Q: What surface is this nanobody meant to cover? Its target is an AbiEi antitoxin C-terminal domain-containing protein from the Microgenomates group.

Target: MENDLILQLYKKPETVFSIHEISQIFPSISLESLRDRLYYFTKAGKIKHPHHGIYTKETYSPLELANKIYTPSYISLETVLSLGGMVFQHYERIFAVSYLTRSITVEEAKIQYRRIRKDILTNMEGIEPKTGHFIASLERAFLDAVYIYKNYHFDNLSVLNWEKTHEIMEIYKSAILEKRVDWYYKQFKEDYNEH

Starting nanobody, numbered sequentially along the chain: QVQLVESGGALVQPGGSLRLSCAASGFTPGIASMRWYRQAPGKEREWVAGILVKNGITSYEDSVKGRFTISRDDARNTVYLQMNSLKPEDTAVYYCAAVSLEELPNVGILFYWGQGTQVTVSS

Folding the sequences together gives this model.
Amino acid sequence: MENDLILQLYKKPETVFSIHEISQIFPSISLESLRDRLYYFTKAGKIKHPHHGIYTKETYSPLELANKIYTPSYISLETVLSLGGMVFQHYERIFAVSYLTRSITVEEAKIQYRRIRKDILTNMEGIEPKTGHFIASLERAFLDAVYIYKNYHFDNLSVLNWEKTHEIMEIYKSAILEKRVDWYYKQFKEDYNEH
Amino acid sequence: QVQLVESGGALVQPGGSLRLSCAASGFTPGIASMRWYRQAPGKEREWVAGILVKNGITSYEDSVKGRFTISRDDARNTVYLQMNSLKPEDTAVYYCAAVSLEELPNVGILFYWGQGTQVTVSS
């Protein structure tokens, strides 16, 4: 009986759960009873409760954590730029795009959220669903960075798919973004075609 | 058990050459990129060179362009840094780093670091 909740959560591939998600997994348990059980399991060390309304396995993905604390959100910016090889500097911080700008620390996870316009935020073009989180493609992350940061230095523009970038760019509906992207495209042509 | 092991660091004279190696093991399903960083005493760790595994695209920090060459041996899962025309300012601990192709189950760790190898350029 008491093992059913913990067992079912640990069988799932995800590592971070909101209280709302857990209630959907166990619809026959009242929210009040669910909170009491989760409190007990937290005190017994079977799960973690590192943030209000957020429960985790003992070992958990900070990418999932970032996606669950503020919703909607997706992993983007320096996190994706570094993974894709456009930015080589190492960052401990996880970067996400959402409806607000905020820096938080939850246990060892350092997370930076950056606000973007709602119609961009909710458009899934160039956003990939993963186990427990959403993550931008390299091209989407580049566009987010150029849109949000305005002036940004990229270490390596050669990994970017410019055709895909121009396709995704249309969702931003921003002539200013188009001008900035064109400037980076010219820098790419100068830096990687000159010699 | 992901592991990166650097080797090849040494004392060399200005104008000399050196080849660093970094052997990677335990990456499943694989590695997205391999990179070299360096840290001089009292300075922050800085990127030196990188290679994307899938297509072999390389990139270099400006001060090492034309002097350093990164390459990879796919069969041995090893990356190399050939350093030519070495200068005293290249003196640092050199770190190999790898970006995992996919996150490990339930962990979410993407960057992995070696222990470092010392390069000293001194007359």
């Amino acid at each position: 009986m008491e093992n059913d909740l913990i067992l079912q959560l640990y069988k799932k591939p995800e590592t971070v759960f909101s209280i709302h998600e857990i209630s959907q997994i166990f619809p026959s348990i009242s929210l009040e009873s669910l909170r009491d059980r989760l409190y007990y399991f937290t005190k017994a060390g079977k799960i973690k409760h590192p943030h209000h309304g957020i429960y985790t396995k003992e070992t958990y993905s900070p990418l999932e954590l970032a996606n669950k604390i503020y919703t909607p959100s997706y992993i983007s910016l320096e996190t994706v730029l570094s993974l894709g090889g456009m930015v080589f500097q190492h960052y401990e911080r996880i970067f996400a795009v959402s409806y607000l700008t905020r820096s938080i620390t939850v246990e060892e996870a350092k997370i930076q959220y950056r606000r973007i316009r709602k119609d961009i935020l909710t458009n899934m073009e160039g956003i990939e669903p993963k186990t427990g989180h959403f993550i931008a493609s390299l091209e989407r992350a580049f566009l987010d960075a150029v849109y949000i940061y305005k002036n940004y230095h990229f270490d390596n523009l050669s990994v970017l798919n410019w055709e895909k970038t121009h396709e995704i760019m249309e969702i931003y509906k921003s002539a200013i973004l188009e001008k900035r992207v064109d400037w980076y495209y010219k820098q790419f042509k100068e830096d990687y075609n000159e010699h | 058990q992901v592991q990166l092991v650097e080797s090849g660091g040494a004392l060399v004279q200005p104008g000399g050459s050196l080849r660093l190696s970094c052997a990677a093991s335990g990456f499943t399903p694989g590695i997205a990129s391999m990179r070299w960083y360096r840290q001089a005493p009292g300075k922050e760790r800085e990127w030196v060179a990188g290679i994307l595994v899938k297509n072999g695209i390389t990139s270099y920090e400006d001060s090492v362009k034309g002097r350093f060459t990164i390459s990879r041996d796919d069969a041995r899962n090893t990356v190399y840094l050939q350093m030519n025309s070495l200068k005293p300012e290249d003196t640092a601990v050199y770190y190999c780093a790898a970006v995992s192709l996919e996150e490990l189950p339930n962990v979410g760790i993407l960057f992995y670091w070696g222990q470092g190898t010392q390069v000293t350029v001194s007359s």

A: A patch of helices, strands and loops that mixes hydrophobic and polar side chains. All structures and outcomes here are predicted, not measured. Each candidate is built on and compared with the template, the best design so far.

Q: Does V99F, in the binder's CDR3, improve recognition?

A: The starting design has no reliable pose, so V99's contacts are unknown. Predicted recognition worsens, and the pose stays uncertain. The ring may be too bulky here.

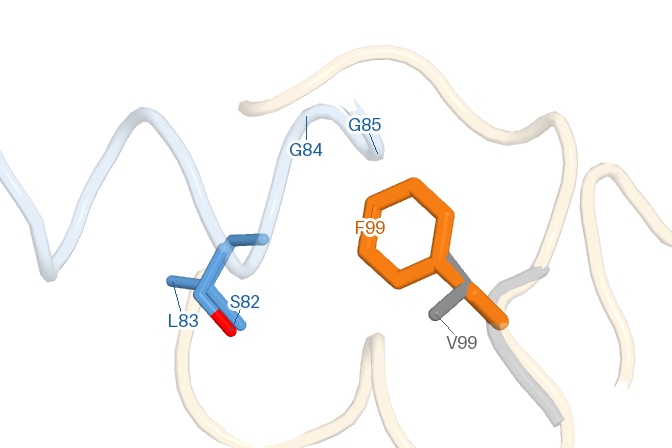
V99F near target S82, L83, G84 and G85, with the old binder overlaid on the new pose (old side chain gray, new orange, target blue). These views use one predicted model apiece and draw its polar contacts as dashes; the text follows the consensus of the predictions, so the two can differ.

Q: How does binding shift with V107N, at another CDR3 position with unknown contacts?

A: It is predicted to shift downward. No clear pose emerges to explain why the polar amide fares worse.

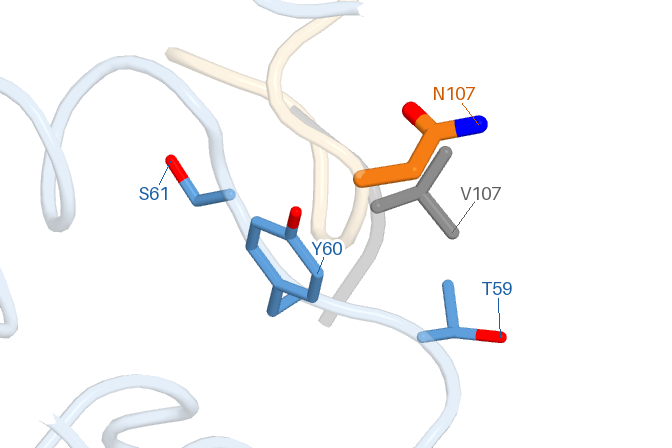
V107N near target T59, Y60 and S61.

Q: Would V107L improve, impair or maintain binding?

A: It likely maintains predicted binding, still without a dependable pose. Together with V107N, this suggests a preference for hydrophobic side chains. V107 stays.

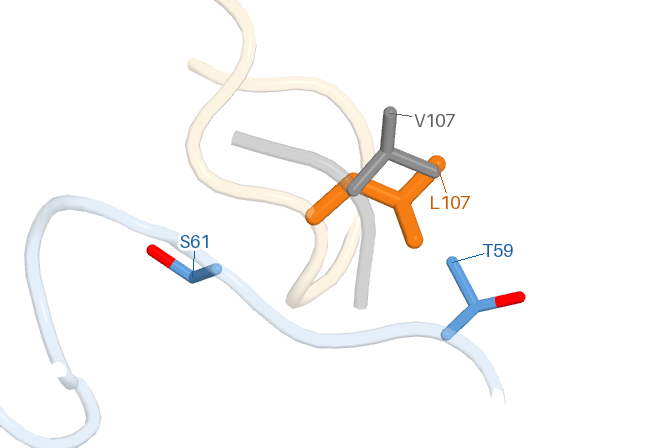
V107L near target T59 and S61.

Q: Is R35V+I57L+G108L, one mutation in each CDR, a gain, a loss or neutral?

A: The original contacts are unknown. It is a predicted loss, and with the pose still unresolved, no single mutation can be blamed.

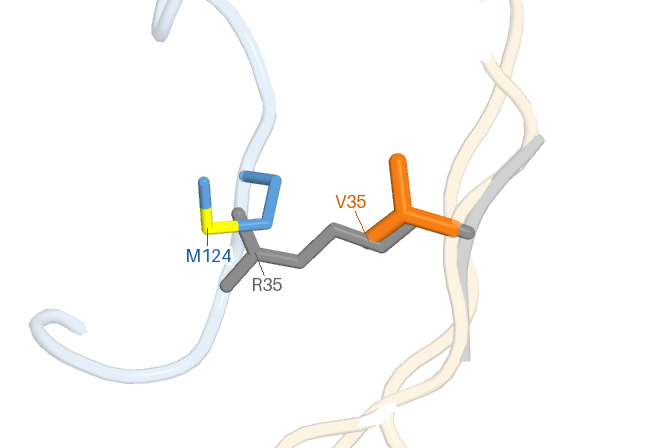
R35V near target M124, with the old binder overlaid on the new pose.

Q: What does I57F, in CDR2, do to complex formation?

A: I57 has no known partner. Complex formation is predicted to be favoured, and this becomes the template. A credible pose appears with F57 against target N156, suggesting that the flat ring supplies useful packing.

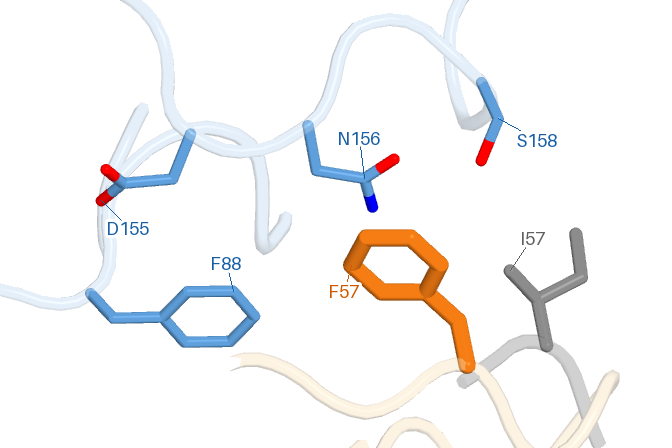
I57F near target F88, D155, N156 and S158.

Q: Should I worry about L52V in CDR2?

A: L52 grazes target G85, N156 and V159. The mutation seems to leave predicted binding alone, so it isn't kept. Valine rests against V159, perhaps making up for its shorter reach.

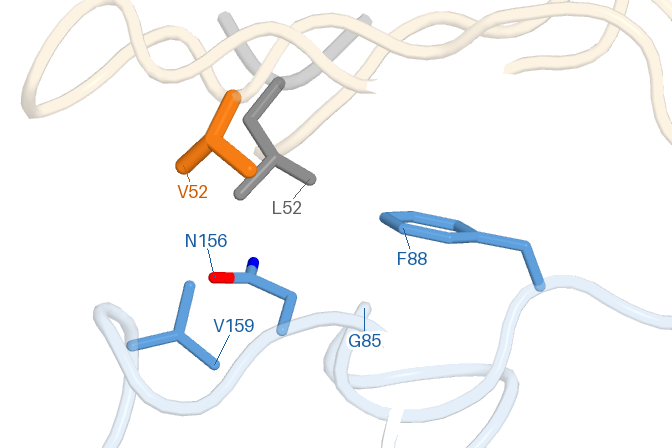
L52V near target G85, F88, N156 and V159.

Q: Does A32D, in CDR1, improve recognition?

A: A32 has no consistent target contact. Predicted recognition worsens sharply, and the pose becomes uncertain. The contacts don't explain why.

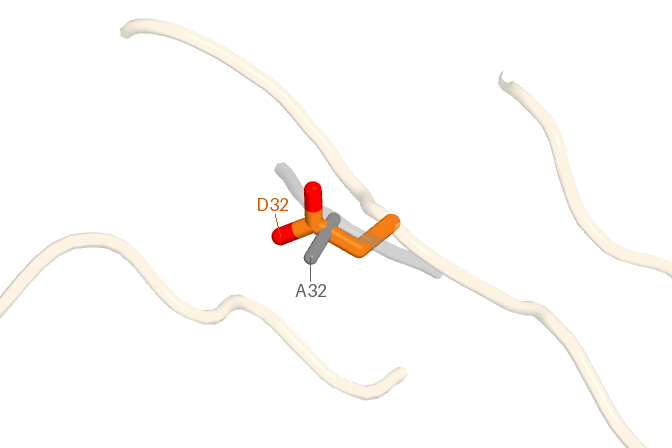
A32D, with no target residue close enough to draw.

Q: How does binding shift, if at all, with R35S+L52Q+F57H?

A: R35 hydrogen-bonds to target S82 and lies against F88, L52 grazes G85, N156 and V159, and F57 meets N156. Predicted binding shifts downward. The pose is no longer reliable, possibly because hydrogen bonding and packing are disturbed together, though the mutations can't be separated.

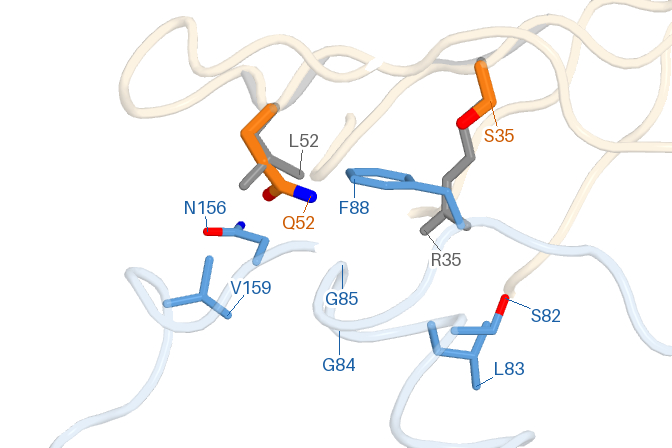
L52Q and R35S, overlaid on the earlier pose, near target S82, F88, N156 and V159.

Q: Would L52V+V99A+L110G improve, impair or maintain binding?

A: L52 has those same light contacts, while V99 and L110 in CDR3 press against target L83. Predicted binding improves greatly, and all three mutations enter the template.

A99 still meets L83, G110 only brushes it, and V52 skims G85, F88, N156 and V159. Elsewhere, binder L101 reaches L83, E103 hydrogen-bonds to target T131, and I109 meets target K130. Smaller residues may let CDR3 settle around L83. L52V alone is neutral, which points toward the CDR3 pair without isolating either.

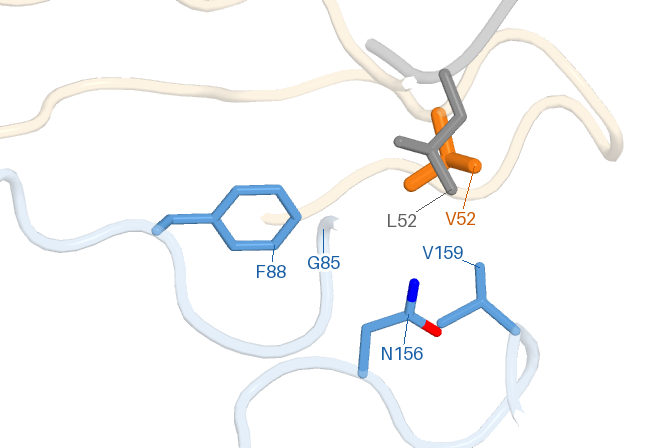
L52V near target G85, F88, N156 and V159.

Q: How would you label P105D in CDR3: gain, loss or neutral?

A: P105 makes no lasting target contact. The prediction is a large loss. Aspartate finds no partner either, but the pose shifts, and the new contacts of binder L101, E103 and I109 disappear. Proline's rigidity may hold the loop in shape.

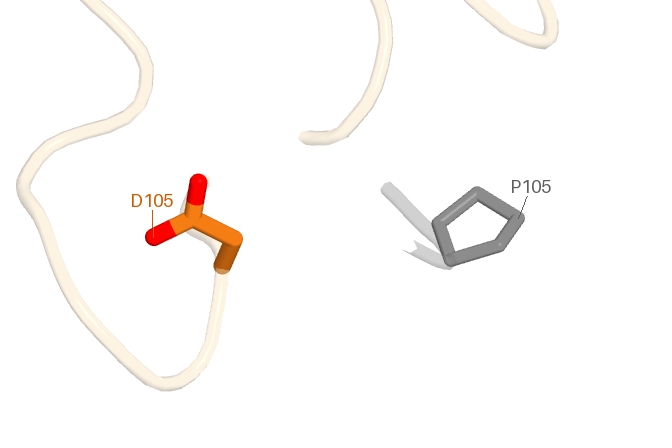
P105D, with the old binder overlaid on the new pose and no target residue close enough to draw.

Q: What does E103N, in the same loop, do to complex formation?

A: E103 hydrogen-bonds to target T131. Complex formation is predicted to be strongly disfavoured. Asparagine only brushes target L63 and H133, while binder L101 loses L83 and I109 loses K130 and I135. The shorter, uncharged side chain may change how the whole loop sits.

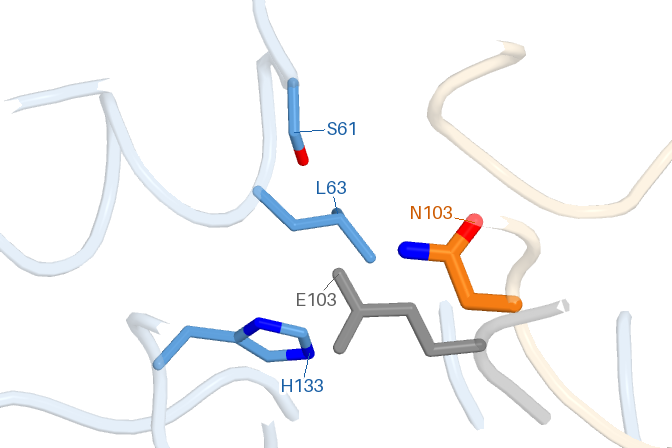
E103N near target S61, L63 and H133, with the old binder overlaid on the new pose.

Q: Should I worry about A32D on the current template?

A: A32 now lightly touches target L83. No, the mutation is predicted to enhance binding, and it is kept. D32 also just grazes L83, but binder L101 gains target G84, and V107 gains T59 and Y60. Meanwhile E103 loses its bond to T131, and I109 leaves K130 and I135, so those contacts look dispensable. The benefit seems indirect, and the reversal presumably depends on L52V+V99A+L110G.

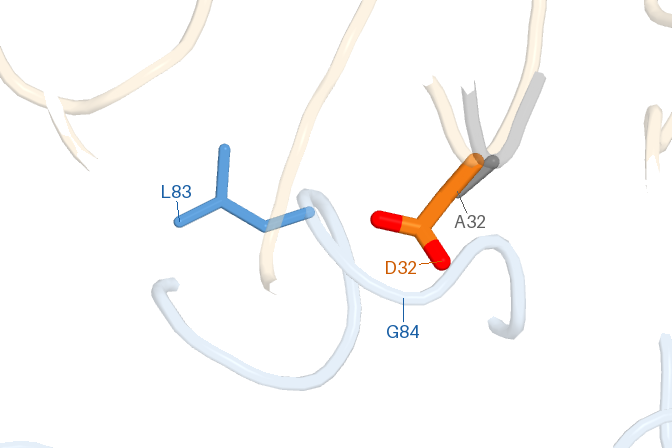
A32D near target L83 and G84.

Q: Does I109L, in CDR3, improve recognition?

A: I109 now sits against target L63 and I94. Predicted recognition worsens. Leucine keeps I94 but trades L63 for E92. Binder L104 and F111 gain L83 and S82 respectively, but L101 loses V80, and V107 loses T59 and Y60. Isoleucine's branching probably seats the loop better.

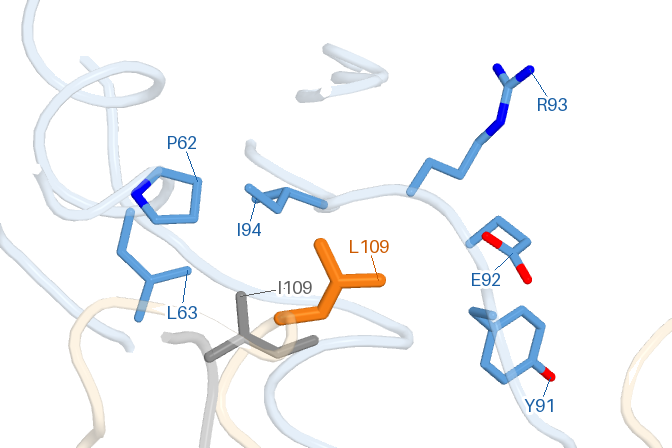
I109L near target L63, E92 and I94.

Q: How does binding shift with N106T, also in CDR3?

A: N106 skims target T15 and S61. Predicted binding hardly shifts, and the template stays. Threonine is similarly peripheral, brushing P13, S61 and E64, which may explain the tolerance.

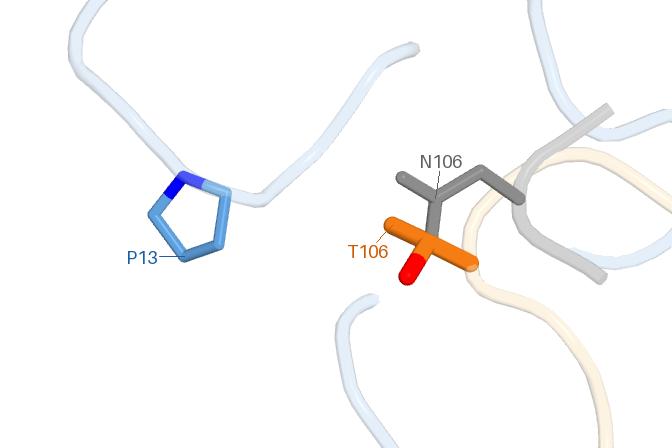
N106T near target P13.

Q: Would V53T, in CDR2, improve, impair or maintain binding?

A: V53 has no regular target partner. Binding is expected to hold, and the mutation isn't kept. Binder L104 gains target I135, but threonine finds no steady contact, so its hydroxyl probably matters little.

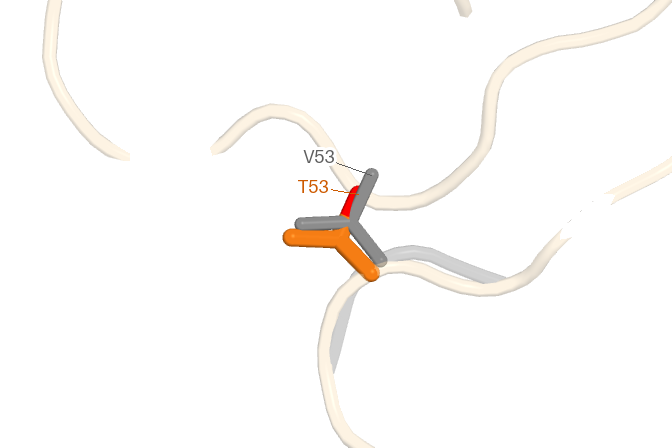
V53T, with no target residue close enough to draw.

Q: Is F111Q, in CDR3, a gain, a loss or neutral?

A: F111 lies against target H90. It is a predicted loss. Glutamine scarcely reaches H90. Binder L104 gains L83 and I109 swaps L63 for E92, while V107 loses T59 and Y60. Ring packing against histidine may help anchor the loop.

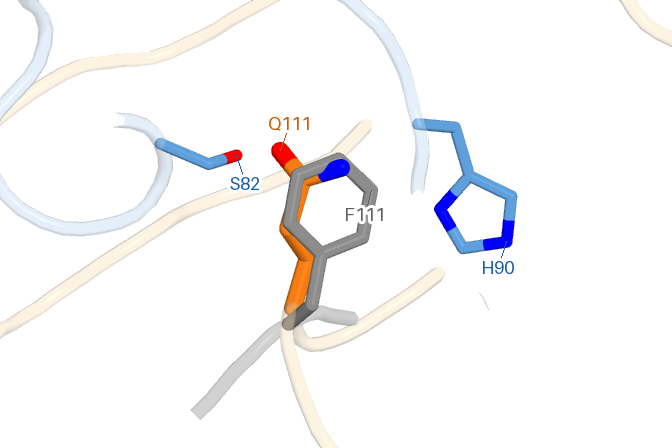
F111Q near target S82 and H90.

Q: Which design comes out best overall?

A: The one carrying A32D+L52V+I57F+V99A+L110G, with a confidently modelled interface and far better predicted binding than the start.

Its sequence: QVQLVESGGALVQPGGSLRLSCAASGFTPGIDSMRWYRQAPGKEREWVAGIVVKNGFTSYEDSVKGRFTISRDDARNTVYLQMNSLKPEDTAVYYCAAASLEELPNVGIGFYWGQGTQVTVSS

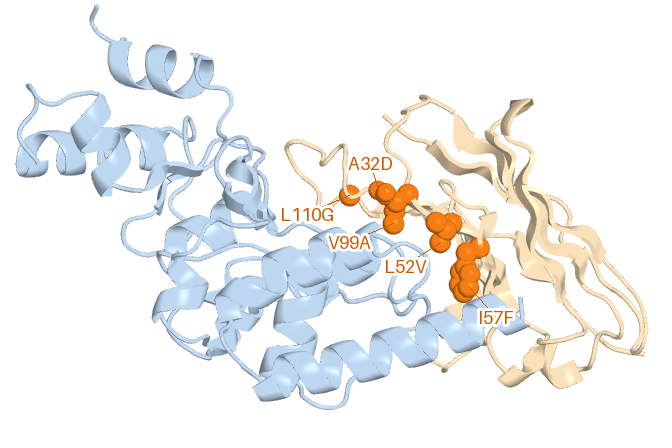
The whole final complex, target pale blue and binder pale orange, with side chains that differ from the start as orange spheres.

Q: What does this target want from a binder?

A: The predictions favour hydrophobic CDR3 side chains: L101 on target V80, L83 and G84, L104 on L63, V107 on T59 and Y60, and I109 on L63 and I94. They also favour small residues at binder positions 99 and 110 together, beside target L83, with D32 helping only in the template that has them.

Target F88 is met by binder R35, W47 and S59, and target H90 by the aromatic Y37, F111 and W113. R35 hydrogen-bonds to the backbone of S82 and F88, and Y37 to that of F88. In CDR2, the ring of F57 covers target N156, V52 meets V159, and N55 hydrogen-bonds to S158. Several of these roles rest on the modelled structure alone.

The predictions argue against phenylalanine at binder position 99, asparagine at 103 or 107, aspartate in place of P105, glutamine in place of F111, and even the conservative leucine at 109.